# Minibinder design against an anti-H(O) lectin

The binder covers a stretch of β-sheet on the anti-H(O) lectin from the 50 kb inversion clade. Valines, isoleucines, serines and threonines make up much of this surface, along with a tyrosine and a few charged residues. The binder is a 70-residue miniprotein that lays its first two helices against the sheet.

Target sequence: VSFNYTEFKDDGSLILQGDAKIWTDGRLAMPTDPLVNNPKTTRSAGRALYATPVPIWDSATGNVASFVTSFNFLFVIRELKYTPTDGLVFFLAPVGTEIPSGSTGGFLGIFDGSNGFNQFVAVEFDSYHNIWDPKSLRSSHVGIDVNSIMSLKAVNWNRVSGSLEKATIIYDSQTNILSVVMTSQNGQITTIYGTIDLKTVLPEKVSVGFSATTGNPEREKHDIYSWSFTSTLKEPEEQA

Starting binder sequence: DPVKSIIKEIYQVLQLLKDNESSFPDEDFRKFIEVLIRIAREMRDSPDLSETNRKNAAKLLDPLEELIRQ

The two are predicted to dock like this:
Amino acid sequence: VSFNYTEFKDDGSLILQGDAKIWTDGRLAMPTDPLVNNPKTTRSAGRALYATPVPIWDSATGNVASFVTSFNFLFVIRELKYTPTDGLVFFLAPVGTEIPSGSTGGFLGIFDGSNGFNQFVAVEFDSYHNIWDPKSLRSSHVGIDVNSIMSLKAVNWNRVSGSLEKATIIYDSQTNILSVVMTSQNGQITTIYGTIDLKTVLPEKVSVGFSATTGNPEREKHDIYSWSFTSTLKEPEEQA
Amino acid sequence: DPVKSIIKEIYQVLQLLKDNESSFPDEDFRKFIEVLIRIAREMRDSPDLSETNRKNAAKLLDPLEELIRQ
């Protein structure tokens, strides 16, 4: 699977869920209008999913896909007045996934608080330190999440409001390593990796996309300007 | 061509990393680059890929190795 959005269009190639909108300037916004202090977006969740299912592994061969994905995004908040909440994720989940009930705020539009019934692999770009986060972690951090918003691994992110960020996420199925590099507008580099065998977590086909939430008292804007995704899954071999 | 797309993404990441300073590559940064090196070597050495794709993958290696040289 391979696709590249240099800008977003509301052309049916993406499934928008909840408080998400594609603007005429080509940005994907979650929430839809964060620059206006709109009470309707104080606790919201918005998601955007690539409409075509992505094969991630094949039970007949045991082969697992590798993928590379990149996106440009920014967070804007009124930091002088408000504590920012909550964040953005890139995630993989079962085809047909919907925003779980009660998943606004720190649950990032992907987690419902249930034990063992969530299926996702996600990279979180989180603005808020919740009680489940390690004490040493700052409010702004990047995490790797598997079936829970309690990250397997997280690193501090020195986030600046309005800074353009570029994230690249690479999954290498030969090593089972999920790697993230993020370059910030000020030249800061943030990196994190984790080991995940995707065939033990996810169904053979997944939806891929973004989720973002706001919480209380915070009105944080999450805009995505571009997104590329390429996956390779080795087909059953034609023996040479 | 998925292989061309992967090579292009790695090349773009390389350009961004060259343009941004990292004074002290940490364990996570080194692992990220090591994964890219592994992928680039696999593509360079694959008999299943075109000569063009193998050559382009090979060109990624020296810049990648430079990023983790201490």

In the starting design, Ile6, Glu9, Val13 and Asn20 of the binder's first helix lie along the target's Val68, Thr230, Ser70, Thr168 and Ile189. From the second helix, Asp28, Lys31, Phe32, Val35 and Ile39 cover the region around the target's Tyr193, Ile177, Ser179 and Ile170, while binder Arg38 forms a salt bridge with target Asp172.

All structures and effects described here come from computational prediction of the interface, not from measurement. Each round makes a substitution in the best design so far, and the substitution is carried forward only where this is stated.

1. Asp26 to Gln, in the second helix, ranks better and is carried forward. Neither side chain keeps a consistent contact with the target, although nearby binder Phe24 now rests against target Ile189. The benefit is probably indirect: glutamine removes a negative charge and generally suits a helix better than aspartate, which may change how this part of the binder sits.

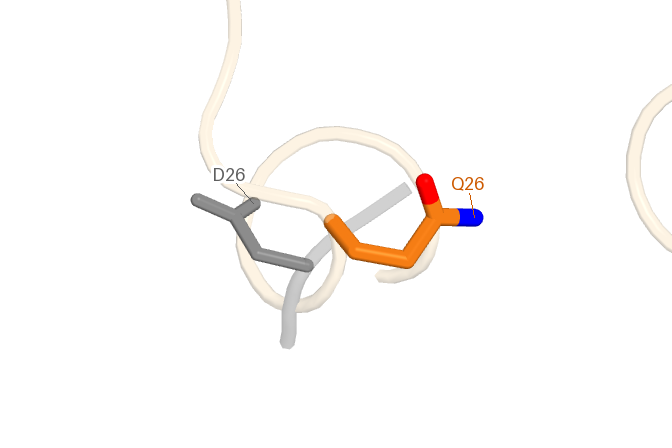
Asp26 to Gln, with the old binder laid onto the new pose, the old side chain gray and the new one orange; target residues, blue in close-ups, are too distant to be drawn here. Throughout, dashed lines are the polar contacts of just the one model drawn; the text goes by what most predictions agree on, which may be fewer bonds.

2. Val3 to Ala, near the start of the first helix, is strongly disfavored by the calculation. The valine only grazes target Ser2 and Thr230, yet with alanine the binder can no longer be placed reliably on the target. Such light contacts do not explain so large a loss.

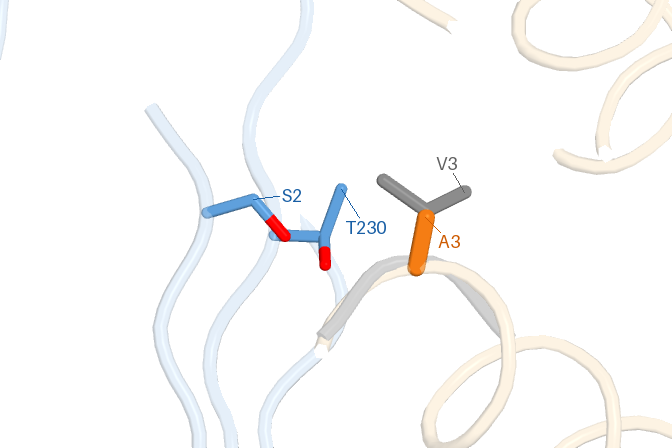
Val3 to Ala, with target Ser2 and Thr230.

3. With Ile6 to Tyr, in the first helix, predicted affinity decreases. Isoleucine sits against target Val68, Ser228, Phe229 and Thr230, whereas tyrosine meets target Ser66, Phe67, Val68 and Thr230 in a shifted pose. Binder Glu9 gains contact with target Val68 and hydrogen bonds to target Ser70 and Ser228. However, binder Pro2 leaves target Phe3 and Asn4, and binder Ser5 loses its hydrogen bond to that asparagine. The larger ring appears to be accommodated at the expense of the start of the helix.

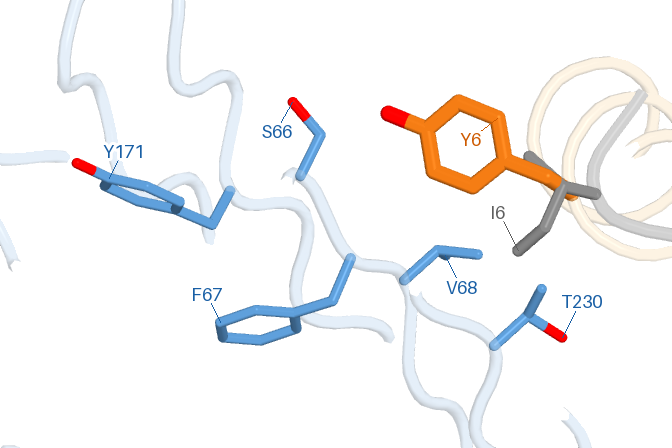
Ile6 to Tyr, with the old binder laid onto the new pose, beside target Ser66, Phe67, Val68, Tyr171 and Thr230.

4. Asn20 to Leu, at the far end of the first helix, ranks far worse. The asparagine lies against target Ile189, and the leucine variant has no dependable pose. Although leucine looks like a natural partner for an isoleucine, the amide may serve a purpose that a hydrocarbon cannot, such as shaping the end of the helix.

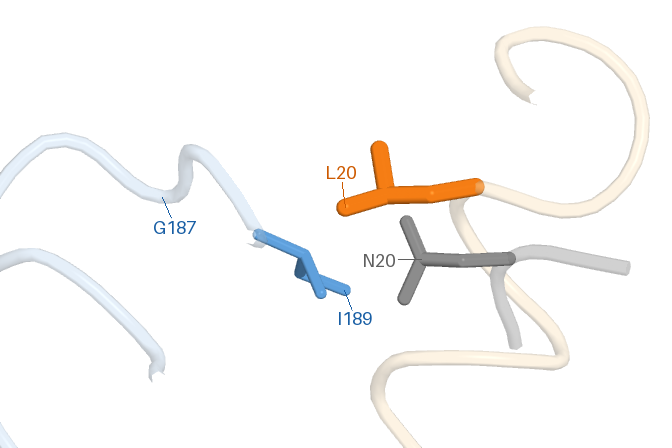
Asn20 to Leu, with target Gly187 and Ile189.

5. Ile6 to Leu sharply decreases predicted affinity. Isoleucine's fit against target Val68, Ser228, Phe229 and Thr230 gives way to an uncertain placement of the whole binder. The two side chains have the same size and differ in where they branch. Together with the tyrosine result, this suggests that the site depends on isoleucine's particular shape.

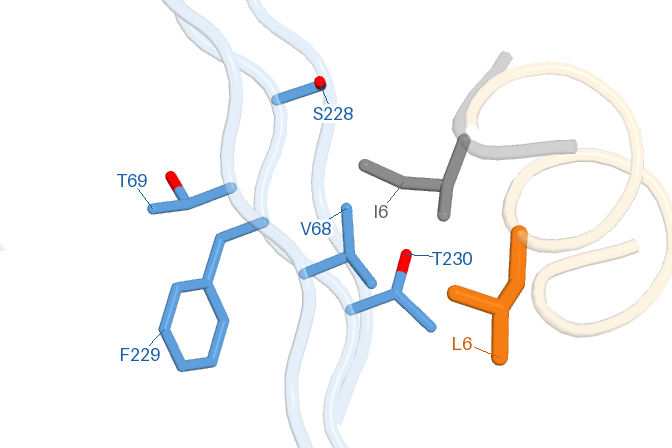
Ile6 to Leu, with target Val68, Thr69, Ser228, Phe229 and Thr230.

6. Asp28 to Asn, in the second helix, ranks about the same. Both side chains lie against target Tyr193, but the aspartate hydrogen-bonds to that tyrosine and the asparagine to target Thr191. One polar contact seems to stand in for the other, with no evident need for the negative charge.

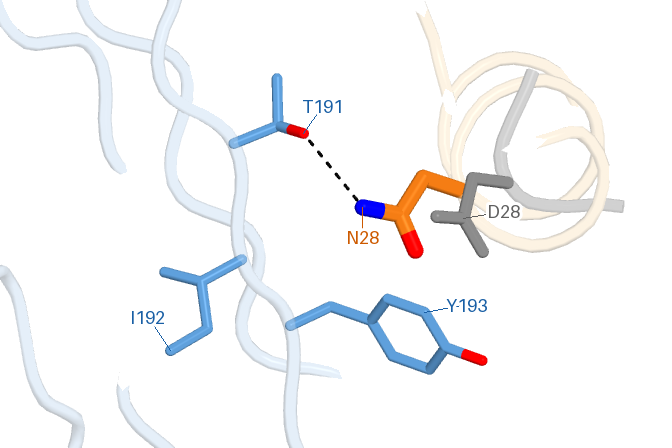
Asp28 to Asn, with target Thr191, Ile192 and Tyr193.

7. Val13 to His, in the middle of the first helix, is heavily disfavored by the calculation. Valine rests on target Thr168, while histidine leaves the binding mode unresolved. A larger, more polar ring probably does not fit where the helix runs close to the sheet.

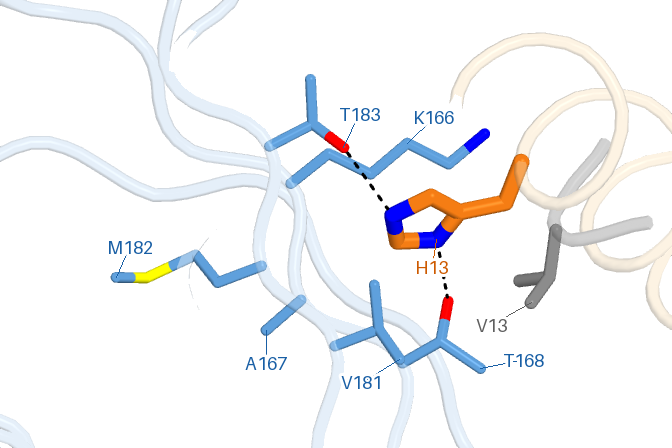
Val13 to His, with target residues including Lys166, Thr168, Val181 and Thr183.

8. After Ile10 to Gln, also in the first helix, predicted affinity decreases steeply. Isoleucine makes a hydrophobic contact with target Val68, and the glutamine variant yields no trustworthy complex. A likely reason is the cost of burying an amide, which gives up hydrogen bonds to water and gets none back from a valine side chain.

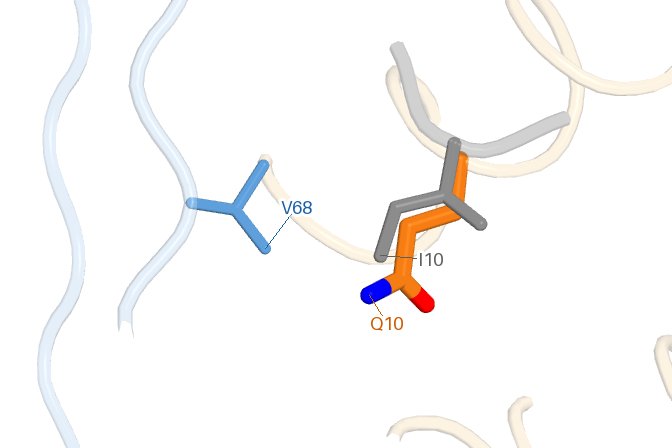
Ile10 to Gln, with target Val68.

9. Pro2 to Ala, at the start of the first helix, leaves predicted affinity essentially unchanged. Alanine touches target Ser2, Phe3 and Asn4, as proline does. The proline ring therefore seems unnecessary for covering this part of the sheet.

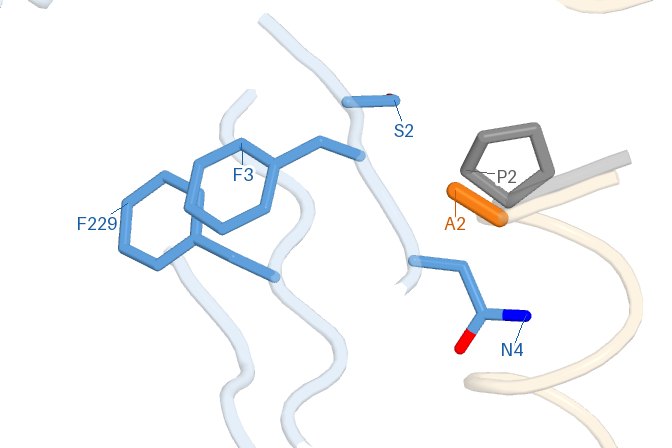
Pro2 to Ala, with target Ser2, Phe3, Asn4 and Phe229.

10. Phe24 to Leu, in the loop between the first two helices, ranks far better and joins Gln26 in the best design so far. Phenylalanine contacts target Ile189 and Thr191, while leucine keeps only the contact with Ile189, so the contacts alone do not account for the gain. A smaller aliphatic side chain may let the loop and its flanking helices settle more comfortably on the sheet.

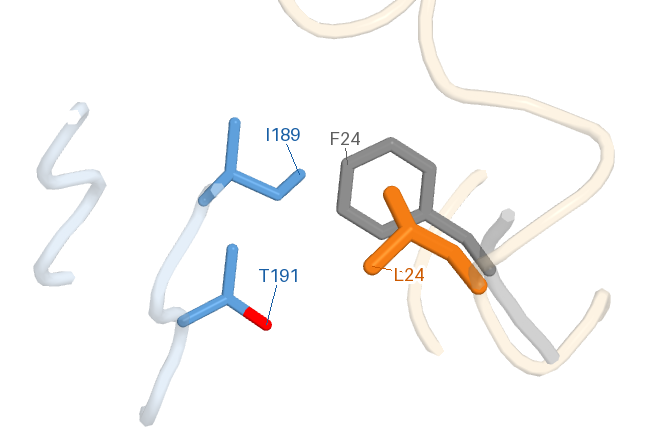
Phe24 to Leu, with target Ile189 and Thr191.

11. Ile10 to Leu is neither favored nor disfavored by the calculation. Leucine keeps the contact with target Val68 and also reaches target Ile170, and binder Asp48 is no longer close to the similarly charged target Glu235. These changes bring no net gain. Given the glutamine result, position 10 appears to need a hydrophobic side chain, with some freedom in its shape.

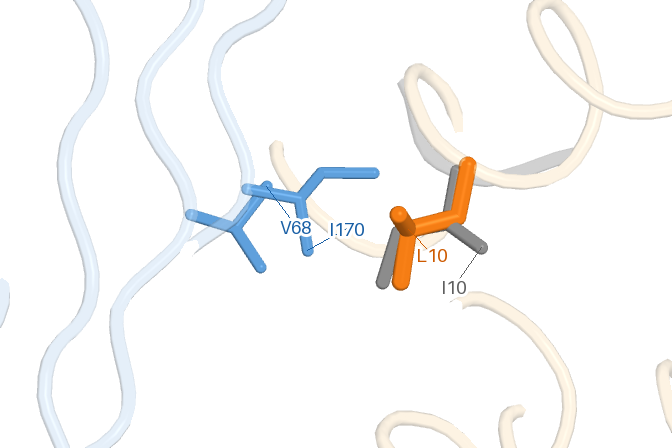
Ile10 to Leu, with target Val68 and Ile170.

12. With Gln12 to Glu, in the first helix, the design ranks about level with the best design so far. A hydrogen bond to target Lys166 becomes a salt bridge with the same residue. Near solvent, an ion pair often offers little more than a neutral hydrogen bond, which may be the case here.

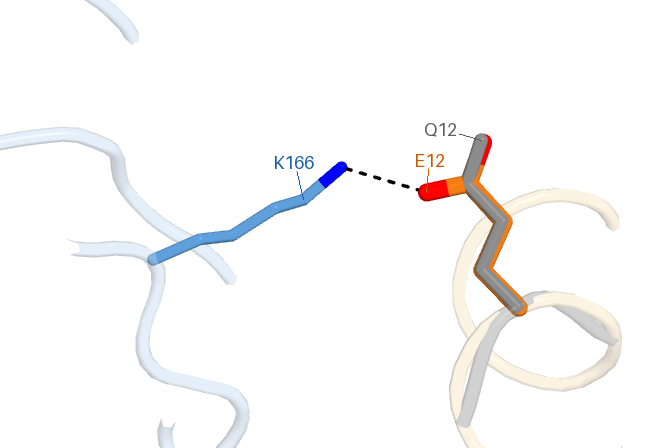
Gln12 to Glu, with target Lys166.

13. Ile39 to Val, in the second helix, makes little difference to predicted affinity. The shorter side chain still touches target Asp172 but no longer reaches target Ile170. Binder Leu36 picks up a contact with that isoleucine, which plausibly compensates.

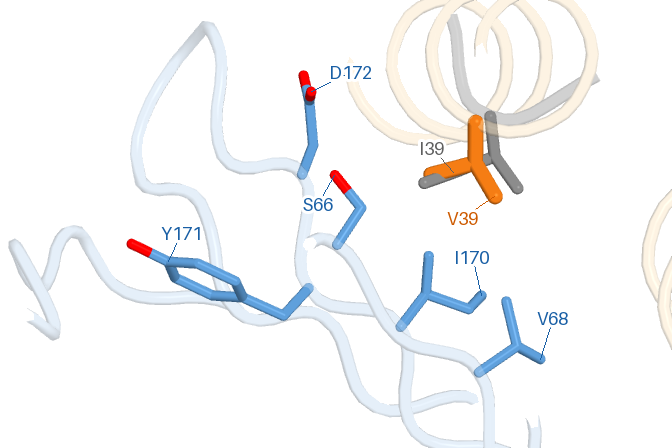
Ile39 to Val, with target Ser66, Val68, Ile170, Tyr171 and Asp172.

14. Asn20 to Asp ranks much worse. Asparagine sits against target Ile189, but with aspartate the prediction cannot settle on a pose. The two residues are nearly identical in shape, so a charge beside a hydrophobic surface may be the problem. Since leucine also ranks far worse here, the position seems to call for a side chain that is both polar and neutral.

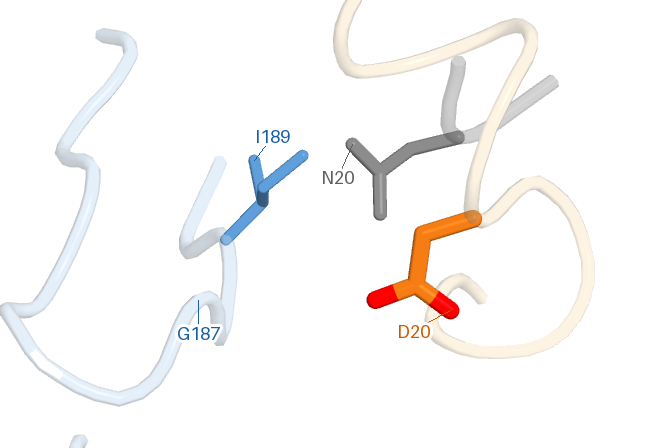
Asn20 to Asp, with target Gly187 and Ile189.

15. For Phe32 to Leu, in the second helix, predicted affinity holds roughly steady. The ring spreads over target Ser179, Val181, Thr191, Ile192 and Tyr193, of which leucine retains only Val181 and Thr191. Hydrophobic cover of that smaller patch is apparently enough.

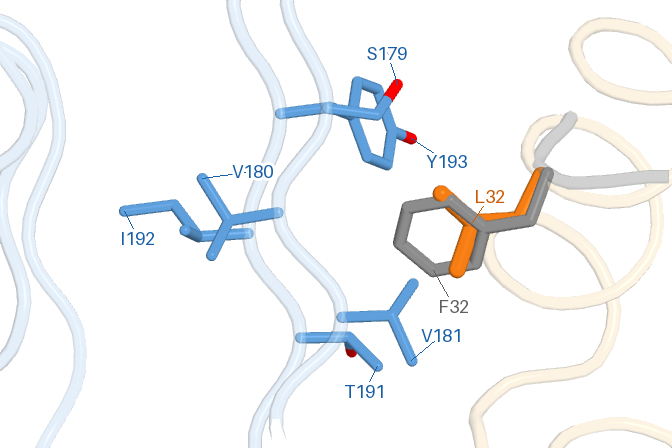
Phe32 to Leu, with target residues including Ser179, Val181, Thr191, Ile192 and Tyr193.

16. Ser46 to Leu, in the loop after the second helix, brings a large decrease in predicted affinity. Serine only brushes target Thr232, and leucine has no lasting contact with the target. Elsewhere, binder Glu9 gains contact with target Val68, but binder Pro2 comes away from target Phe3 and Asn4, and the hydrogen bond from binder Ser5 to target Asn4 disappears. The same losses accompany Ile6 to Tyr, suggesting that this loop substitution indirectly unseats the start of the first helix.

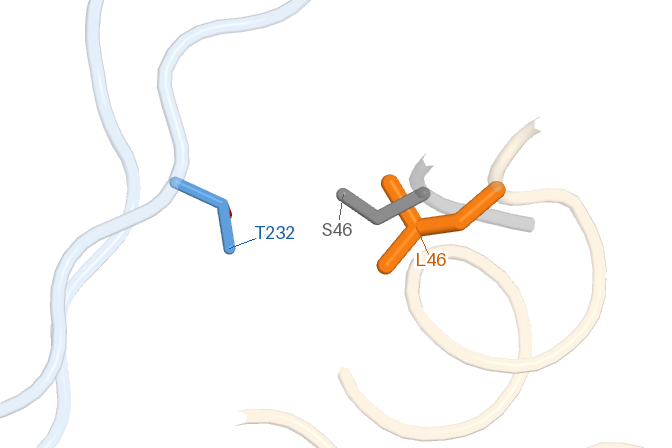
Ser46 to Leu, with target Thr232.

17. Glu42 to Asp, in the second helix, leaves the ranking much as it is. Glutamate hydrogen-bonds to target Ser66 and Thr232 but lies near the negative charge of target Asp172. The shorter aspartate only skims the serine and threonine and is no longer close to that charge. The lost hydrogen bonds and the relieved repulsion may roughly cancel.

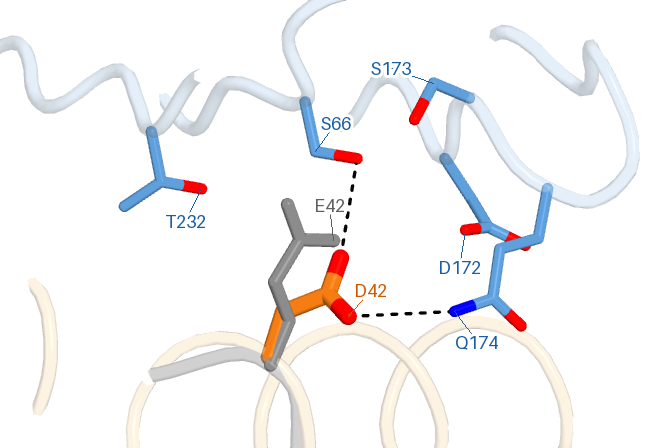
Glu42 to Asp, with target Ser66, Asp172, Ser173, Gln174 and Thr232.

## The best design

The best design overall carries Asp26 to Gln and Phe24 to Leu. It ranks far better than the starting design, and its interface is predicted with confidence.

Final binder sequence: DPVKSIIKEIYQVLQLLKDNESSLPQEDFRKFIEVLIRIAREMRDSPDLSETNRKNAAKLLDPLEELIRQ

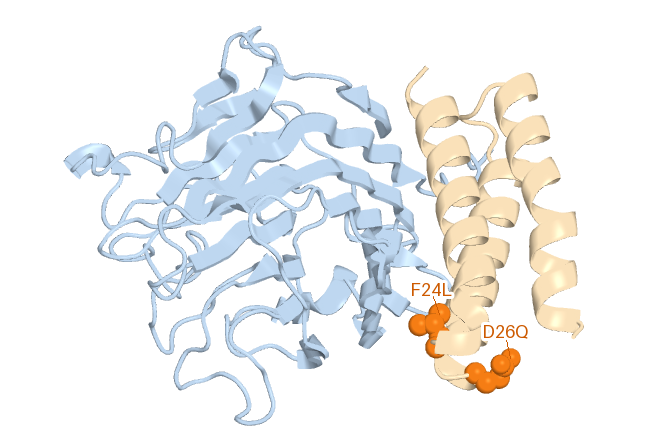
The whole final complex, with the target pale blue, the binder pale orange and the substituted side chains, Leu24 and Gln26, as orange spheres.

## What this target wants from a binder

The predictions favor a first helix that presents compact aliphatic side chains to the sheet. Binder Ile6, over target Val68 and Thr230, is preferred to both leucine and tyrosine. Binder position 10 accepts isoleucine or leucine, and position 13 favors valine over histidine against target Thr168 and Val181. Beside target Ile189, the favored binder residues are a neutral asparagine at 20 and leucine in place of phenylalanine at 24. Binder Val3, Gln26 and Ser46 are each preferred to the alternative examined, despite having little or no contact with the target.

The second helix is more tolerant in the predictions, at least of conservative substitutions made singly. Its hydrophobic contacts can come from phenylalanine or leucine at 32 and from isoleucine or valine at 39, while position 28 takes aspartate or asparagine and position 42 takes either acid. In the first helix, alanine at 2 and glutamate at 12 are likewise tolerated. Binder Lys31 and Val35 lie against target Ile177, and binder Glu9 and Arg38 form salt bridges with target Lys166 and Asp172 respectively, but no round tests their importance.

The predictions argue against bulky rings at binder positions 6 and 13, a polar side chain at 10, and an acidic or purely hydrophobic one at 20. They also disfavor the substitutions that lift the start of the first helix away from target Phe3 and Asn4.